Mutating a minibinder against an Rrf2 family transcriptional regulator

The target is an Rrf2 family transcriptional regulator from Alphaproteobacteria.

Target sequence: MLRRSEKLLLAIEAVLDVALHGGGTPVSSRAVAERQNTARRYLEPAFQGLVKAGILAGVRGSDGGYVLARERRRITLADIAGAVGAGRLDEGIEPASSPLGQKVVTPLAAELADGWENLLRGVTLEDLYQRARATQKPAAKARGGDDSQPPGNADFVI

Starting binder sequence: SRELRRLLREFLRALERGDRREAARVLRQIRRLYEREGPGFFGRPMEPAIEVFERYFANPDAAERQDVRNALLIIKEKARELQ

Predicted starting complex, target first:
């Protein structure tokens, strides 16, 4: 079983991978697993959560896989974290039994969890996509830049 | 729903023909069906997909190619499910 932070980071990379390698072409979980150097058994629960949360959508068939279910700017890291059960740092923590635990530490943990969630909410997949694009060679960026153009009729015959 | 299935097929055929005017007309009928049936009628991936096309028909320059292609695949998958 992956730890909560491992689930989050694995899911973020998987969604970003679909965004970078998709764009009207489904991305298989096998291809994502190979690029991440991760066993598919760790990715499958993440994909299930991401589909349930409406972040990814599955497409059936031999050429099937996953596509983004929302625009990159409408997907936050908080959305991804929630989809894989990594949204709150204070979830599942046993209640404090001591006066200092109850009066000080538990309220502090809630404040930190709120702060963490707010940070995740402030970062979009679009932000990460742009960071990833900035690491690519100029020729690859130029080809990826065709996504900025309006769709033509050929885009509807897929 | 039979009505949604019919409208989705009409929409997809209009797109394939390049008949943007007819595709936009059918999309408005899909929106009216949603308004009649209420939130959740489309399901999670369908509602954002419909919104992408609504933005596209309102202003084609505001829609990114990748988003429209993803939305199209989602709509096609929904149409298959309703067969």
């Amino acid at each position: 079983m992956l730890r909560r932070s491992e689930k989050l980071l694995l899911a973020i990379e998987a969604v970003l991978d679909v965004a970078l390698h998709g764009g009207g072409t489904p991305v298989s979980s096998r291809a994502v697993a190979e690029r991440q150097n991760t066993a598919r058994r760790y990715l499958e629960p993440a994909f299930q959560g991401l589909v349930k949360a409406g972040i990814l959508a599955g497409v059936r068939g031999s050429d099937g896989g996953y596509v983004l279910a929302r625009e990159r700017r409408r997907i936050t890291l908080a959305d991804i974290a929630g989809a894989v059960g990594a949204g709150r740092l204070d979830e599942g923590i046993e209640p404090a039994s001591s006066p200092l635990g109850q009066k000080v530490v538990t309220p502090l943990a809630a404040e930190l969890a709120d702060g963490w969630e707010n940070l995740l909410r402030g970062v979009t997949l679009e932000d990460l996509y742009q960071r990833a694009r900035a690491t690519q060679k100029p020729a690859a960026k130029a080809r990826g830049g065709d996504d900025s153009q309006p769709p033509g009729n050929a885009d509807f015959v897929i | 729903s039979r009505e949604l299935r019919r409208l989705l097929r009409e929409f997809l055929r209009a797109l394939e023909r390049g008949d943007r005017r007819e595709a936009a007309r059918v999309l408005r009928q899909i929106r009216r069906l949603y308004e009649r049936e209420g939130p959740g009628f489309f399901g999670r991936p369908m509602e954002p997909a419909i919104e992408v096309f609504e933005r596209y028909f309102a202003n084609p320059d505001a829609a990114e190619r990748q988003d429209v292609r993803n939305a199209l695949l989602i709509i096609k998958e929904k149409a298959r499910e309703l067969q």

All structures and binding outcomes here are predictions drawn from a modeled interface, not measurements.

The first mutant carries R55→N in the binder's third helix, and it is expected to hurt binding. Arginine forms a salt bridge with target E71, although it lies near the positive target residues R73 and R74. Asparagine only grazes E71. New contacts from binder R20 to target N153 and binder E51 to target R74 apparently do not make up for the lost bridge.

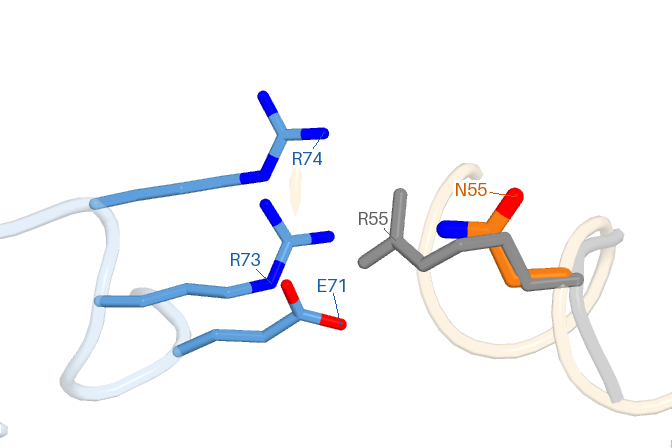
R55→N beside target E71, R73 and R74, with the old side chain in gray, the new one in orange and target residues in blue. Throughout, dashed lines are the polar contacts of just the one model drawn; some don't hold up in repeat predictions, and the text doesn't count them.

In the binder's fourth helix, K76→V is expected to hurt badly. Lysine hydrogen-bonds to the backbone of I158, the target's last residue, which valine's side chain cannot do. The mutant has no reliable modeled placement, however, so the cause is uncertain.

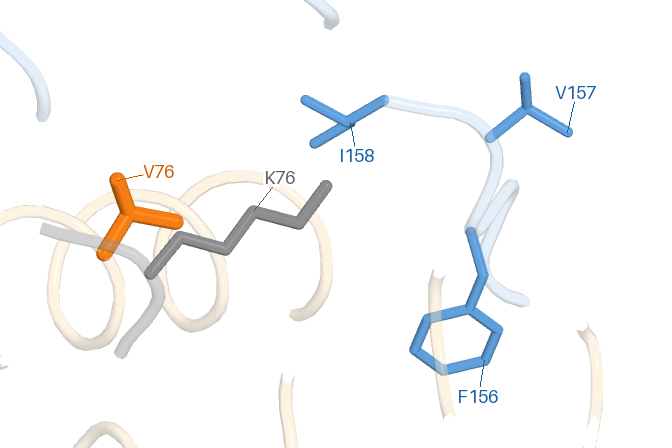
K76→V near target F156, V157 and I158.

R44→D, in the third helix, is expected to make little difference. Arginine hydrogen-bonds to the backbone of target K52 and rests against target G54, whereas aspartate makes no lasting contact. A new hydrogen bond from binder R80 to the backbone of target R60 may compensate. The starting sequence remains the best design so far.

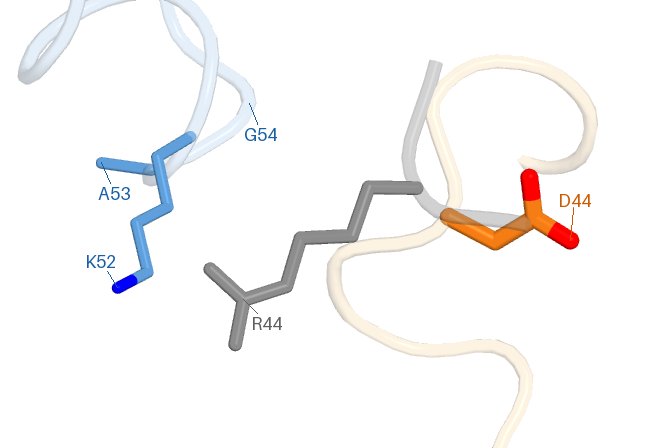
R44→D near target K52, A53 and G54.

A large loss of binding is predicted for I74→T in the fourth helix. Isoleucine sits on a hydrophobic patch made of target A57, V67 and A69. The mutant cannot be placed with confidence, but the smaller, more polar threonine probably covers this patch poorly.

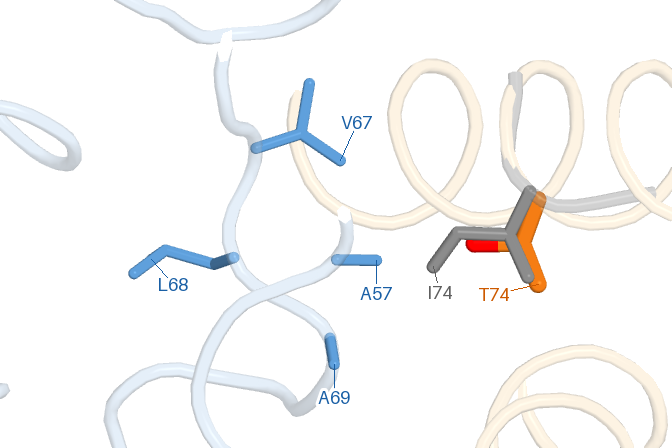
I74→T laid onto the earlier design's pose, with target A57, V67 and A69.

Next door, L73→M is expected to hurt. Leucine lies against target G24, P26 and I158, while methionine's contacts are uncertain. Both are hydrophobic, so leucine's branched shape may be what suits this surface.

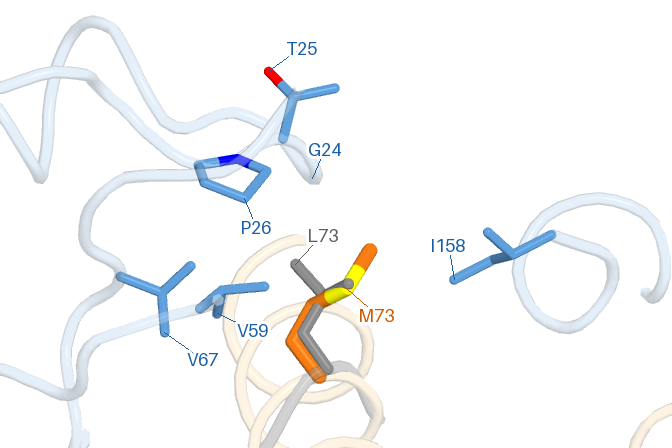
L73→M among target G24, P26, V67 and I158.

E64→Q, in the loop before the fourth helix, is expected to hurt as well. Glutamate forms a salt bridge with target R72. No dependable model of the mutant complex emerges, but glutamine keeps roughly the same size without the charge, suggesting that the charge matters.

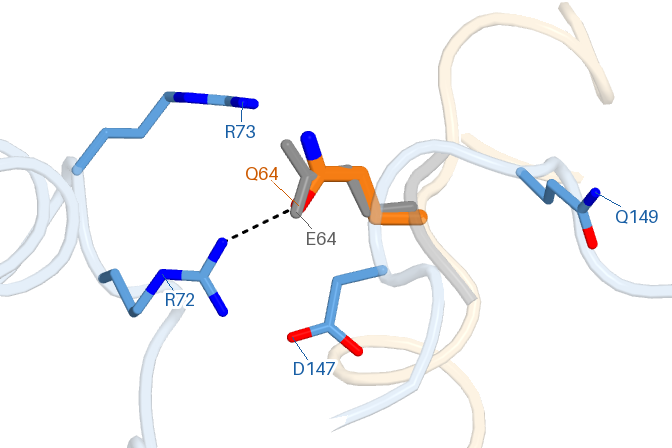
E64→Q near target R72, R73 and D147.

At the same position, E64→D also weakens predicted binding and leaves the binder's placement unsettled. Aspartate retains the charge but is one carbon shorter. Taken together, the two mutants suggest that pairing with target R72 takes both charge and reach.

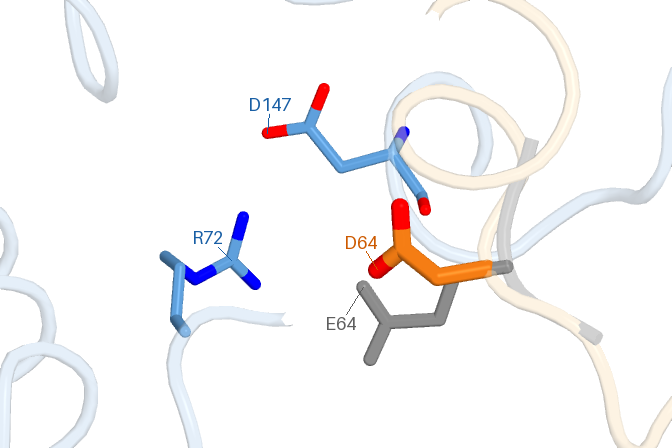
E64→D near target R72 and D147.

The mutation I74→E is expected to hurt severely. It yields no trustworthy pose, but in the original arrangement it would put a charge where isoleucine meets target A57, V67 and A69. Burying a carboxylate without a partner is costly, which may explain the result.

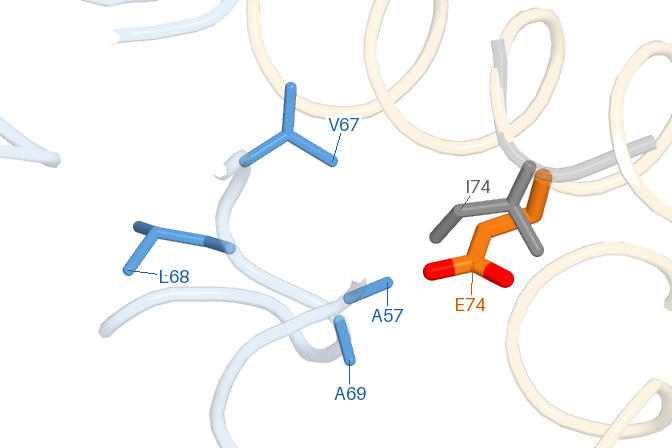
I74→E superimposed on the earlier design's pose, with target A57, V67 and A69.

At the start of the fourth helix, R65→M is expected to hurt. Arginine lies against target D147 and D155, forming a salt bridge with D155 and a hydrogen bond between its own backbone and that of D147. Methionine's position is unresolved, but a neutral side chain is probably a poorer match for this acidic stretch.

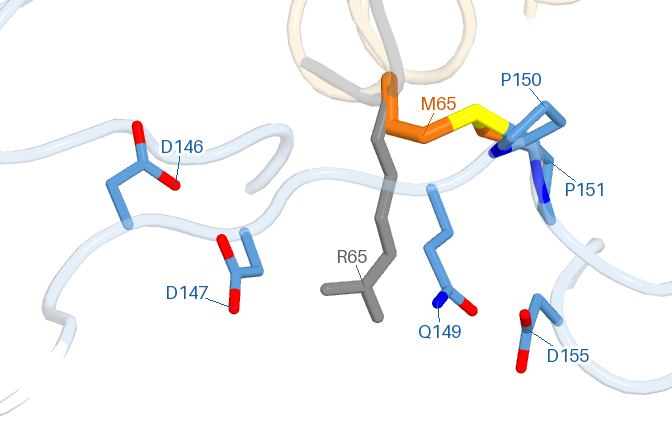
R65→M beside target D147, P151 and D155.

R44→K is expected to help. Lysine preserves arginine's hydrogen bond to the backbone of target K52 and its contact with target G54. The gains appear elsewhere: binder P45 meets target A57, binder E51 pairs with target R74, and binder E77 hydrogen-bonds to the backbone of target R60. Lysine may let the binder settle a little differently. This mutant becomes the best design so far.

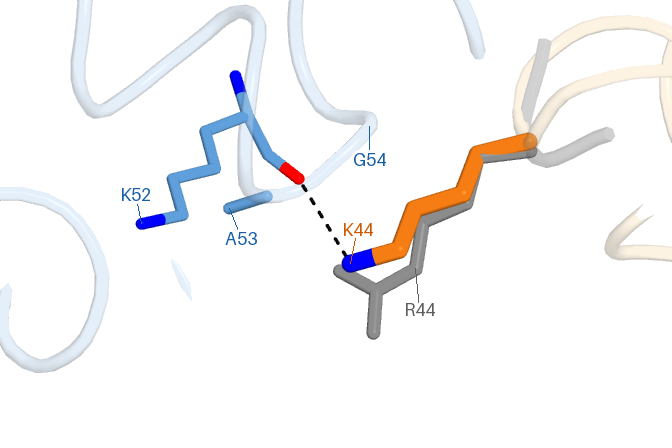
R44→K near target K52, A53 and G54.

Changing that lysine again, K44→W, is expected to hurt. Tryptophan touches target G54 and R70 and hydrogen-bonds to the target backbone at G54 instead of K52. Binder P48 gains a contact with target R70, but the newly acquired P45 contact and E77 hydrogen bond disappear. Those losses may outweigh the gains, and lysine stays.

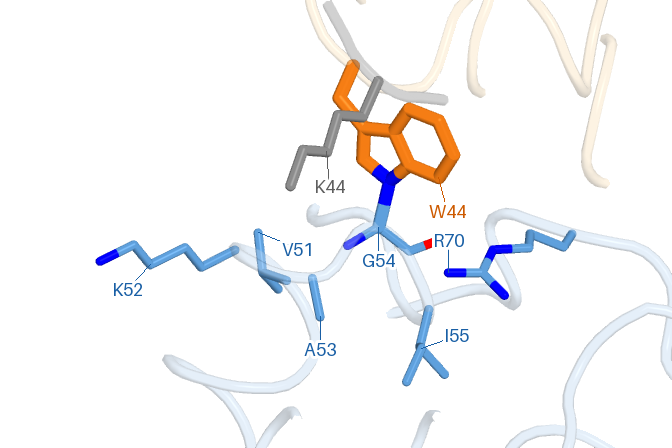
K44→W near target K52, G54 and R70.

With N70→R, in the fourth helix, predicted binding falls sharply. Asparagine hydrogen-bonds to the backbone of target G24. The mutant has no convincing docked arrangement, perhaps because arginine is too long for a position so close to the target backbone.

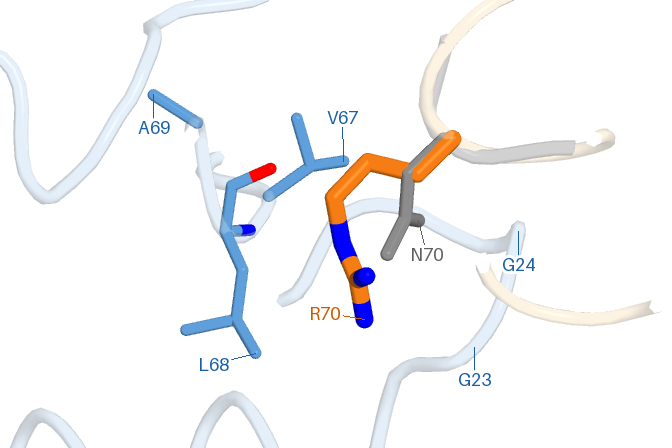
N70→R laid onto the earlier design's pose, with target G23, G24 and V67.

The neighboring mutation R69→H is expected to hurt. Histidine keeps arginine's contact with target G24 but gives up its salt bridge with target D155. Binder R65 also loses its contacts with D155 and its backbone hydrogen bond with target D147, so the damage may extend beyond the mutated position.

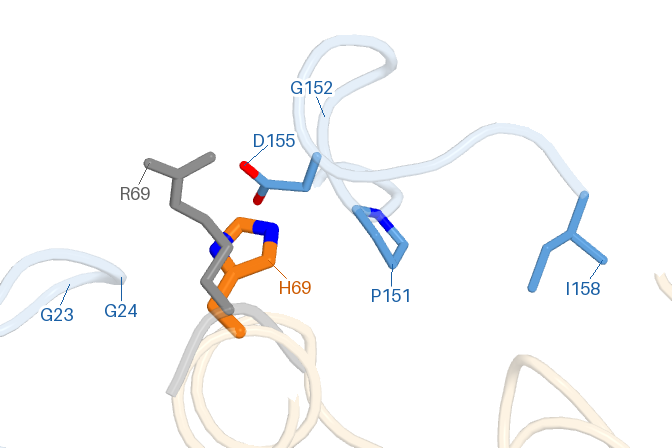
R69→H near target G23, G24 and D155.

I74→A is expected to hurt greatly. In the best design so far, isoleucine covers target A57 and V67, and with alanine the binder cannot be reliably positioned. Alanine is nonpolar but small, which suggests that this patch needs bulk as well as hydrophobicity.

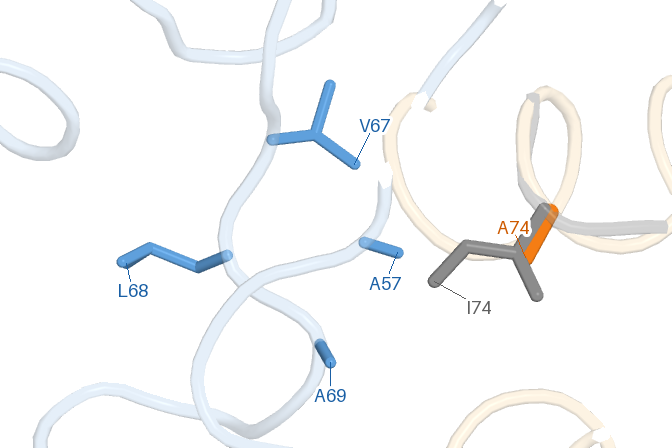
I74→A superimposed on the earlier design's pose, with target A57, V67 and A69.

For K76→Y, the prediction is a steep loss of binding, with no clear pose. By now lysine only brushes target F156, V157 and I158, so its contacts do not explain why both valine and tyrosine fare so poorly.

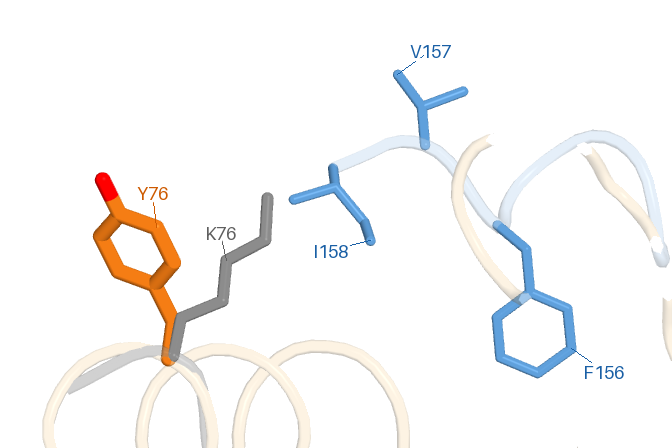
K76→Y near target F156, V157 and I158.

P48→F, in the third helix, is expected to help greatly. Proline scarcely reaches target A69, whereas phenylalanine lies across target A69, R70 and E71. Binder N70 and L73 also gain contacts with target V67, and L73 with target T25. The broader packing seems to outweigh the hydrogen bonds that binder K44 and N70 lose with the target backbone. The best design so far now carries R44→K/P48→F.

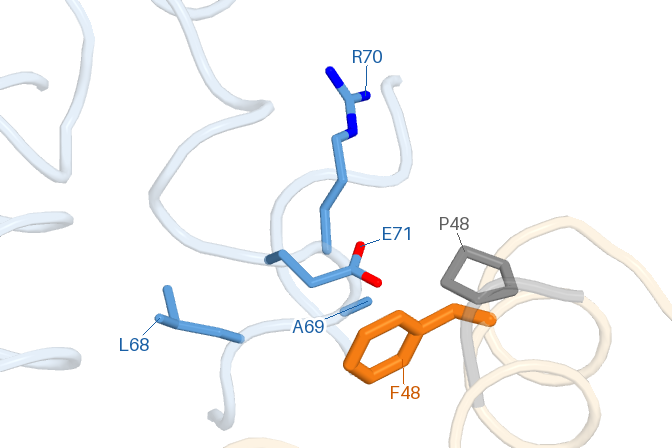
P48→F beside target A69, R70 and E71.

Late in the fourth helix, E77→M is expected to hurt badly. Glutamate touches target V59 and holds target R60 through both a salt bridge and a hydrogen bond to its backbone. Methionine keeps only the V59 contact. Binder R80 also loses its hydrogen bond to R60, and binder R65 and R69 their salt bridges with target D155. Hydrophobic contact apparently cannot replace these polar links.

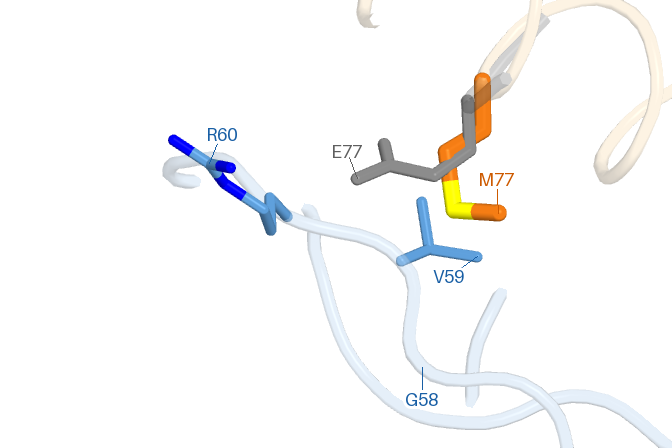
E77→M beside target G58, V59 and R60.

R69→Q is expected to help, and it is kept. Like arginine, glutamine rests on target G23 and G24, but it hydrogen-bonds to the backbone of G24 instead of G23. The salt bridge with target D155 is lost, as is binder R80's hydrogen bond to target R60. Histidine, tried before F48 was present, also lost that bridge but made no such backbone bond, so a polar fit to the glycine loop may matter more here than charge.

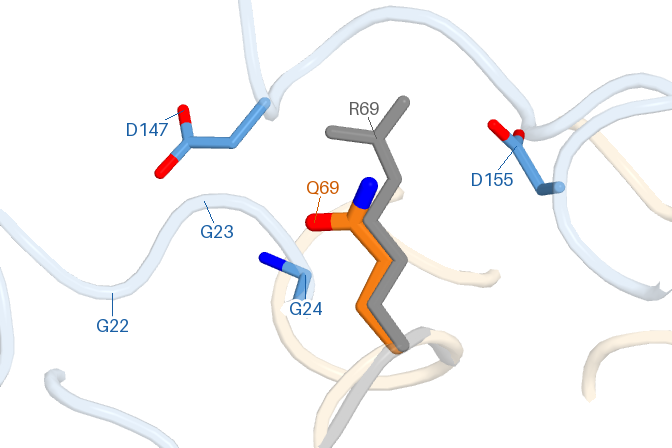
R69→Q near target G23, G24 and D155.

The best design overall carries R44→K/P48→F/R69→Q. It is predicted to bind far better than the starting design, and its interface is modeled with confidence.

Final binder sequence: SRELRRLLREFLRALERGDRREAARVLRQIRRLYEREGPGFFGKPMEFAIEVFERYFANPDAAERQDVQNALLIIKEKARELQ

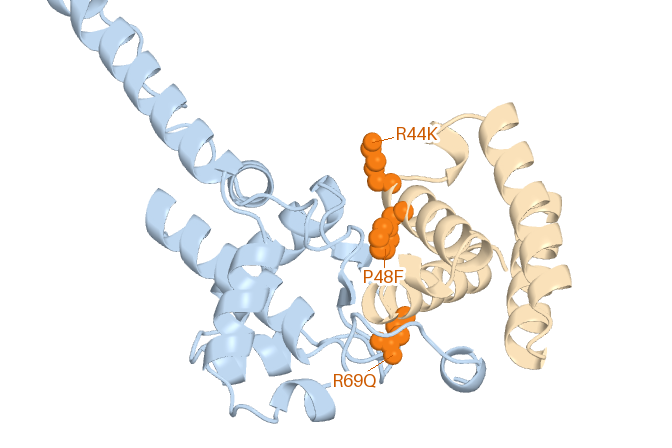
The final complex, with the target in pale blue, the binder in pale orange and the side chains of R44→K/P48→F/R69→Q as orange spheres.

The predictions favor a binder that covers the target surface around A57, V67 and A69 with sizable hydrophobic side chains: isoleucine at binder position 74, leucine at 73 and phenylalanine at 48. Binder L15, F53, Y56, V68 and L72 also surround target F156, although no mutant tests them.

Around this packing, the predictions favor keeping four charge pairs: binder R55 with target E71, binder E64 with target R72, binder R65 with target D155, and binder E77 with target R60. Near the target's glycine loop they prefer neutral amides, glutamine at binder position 69 and asparagine at 70. Lysine fares best of the residues tried at 44 and 76, for less clear reasons.

The changes they most strongly disfavor are a small or polar residue at 74, arginine at 70, methionine at 77, and valine or tyrosine at 76. Even the conservative E64→D and L73→M are expected to hurt, so side-chain length and shape appear to count alongside chemical class.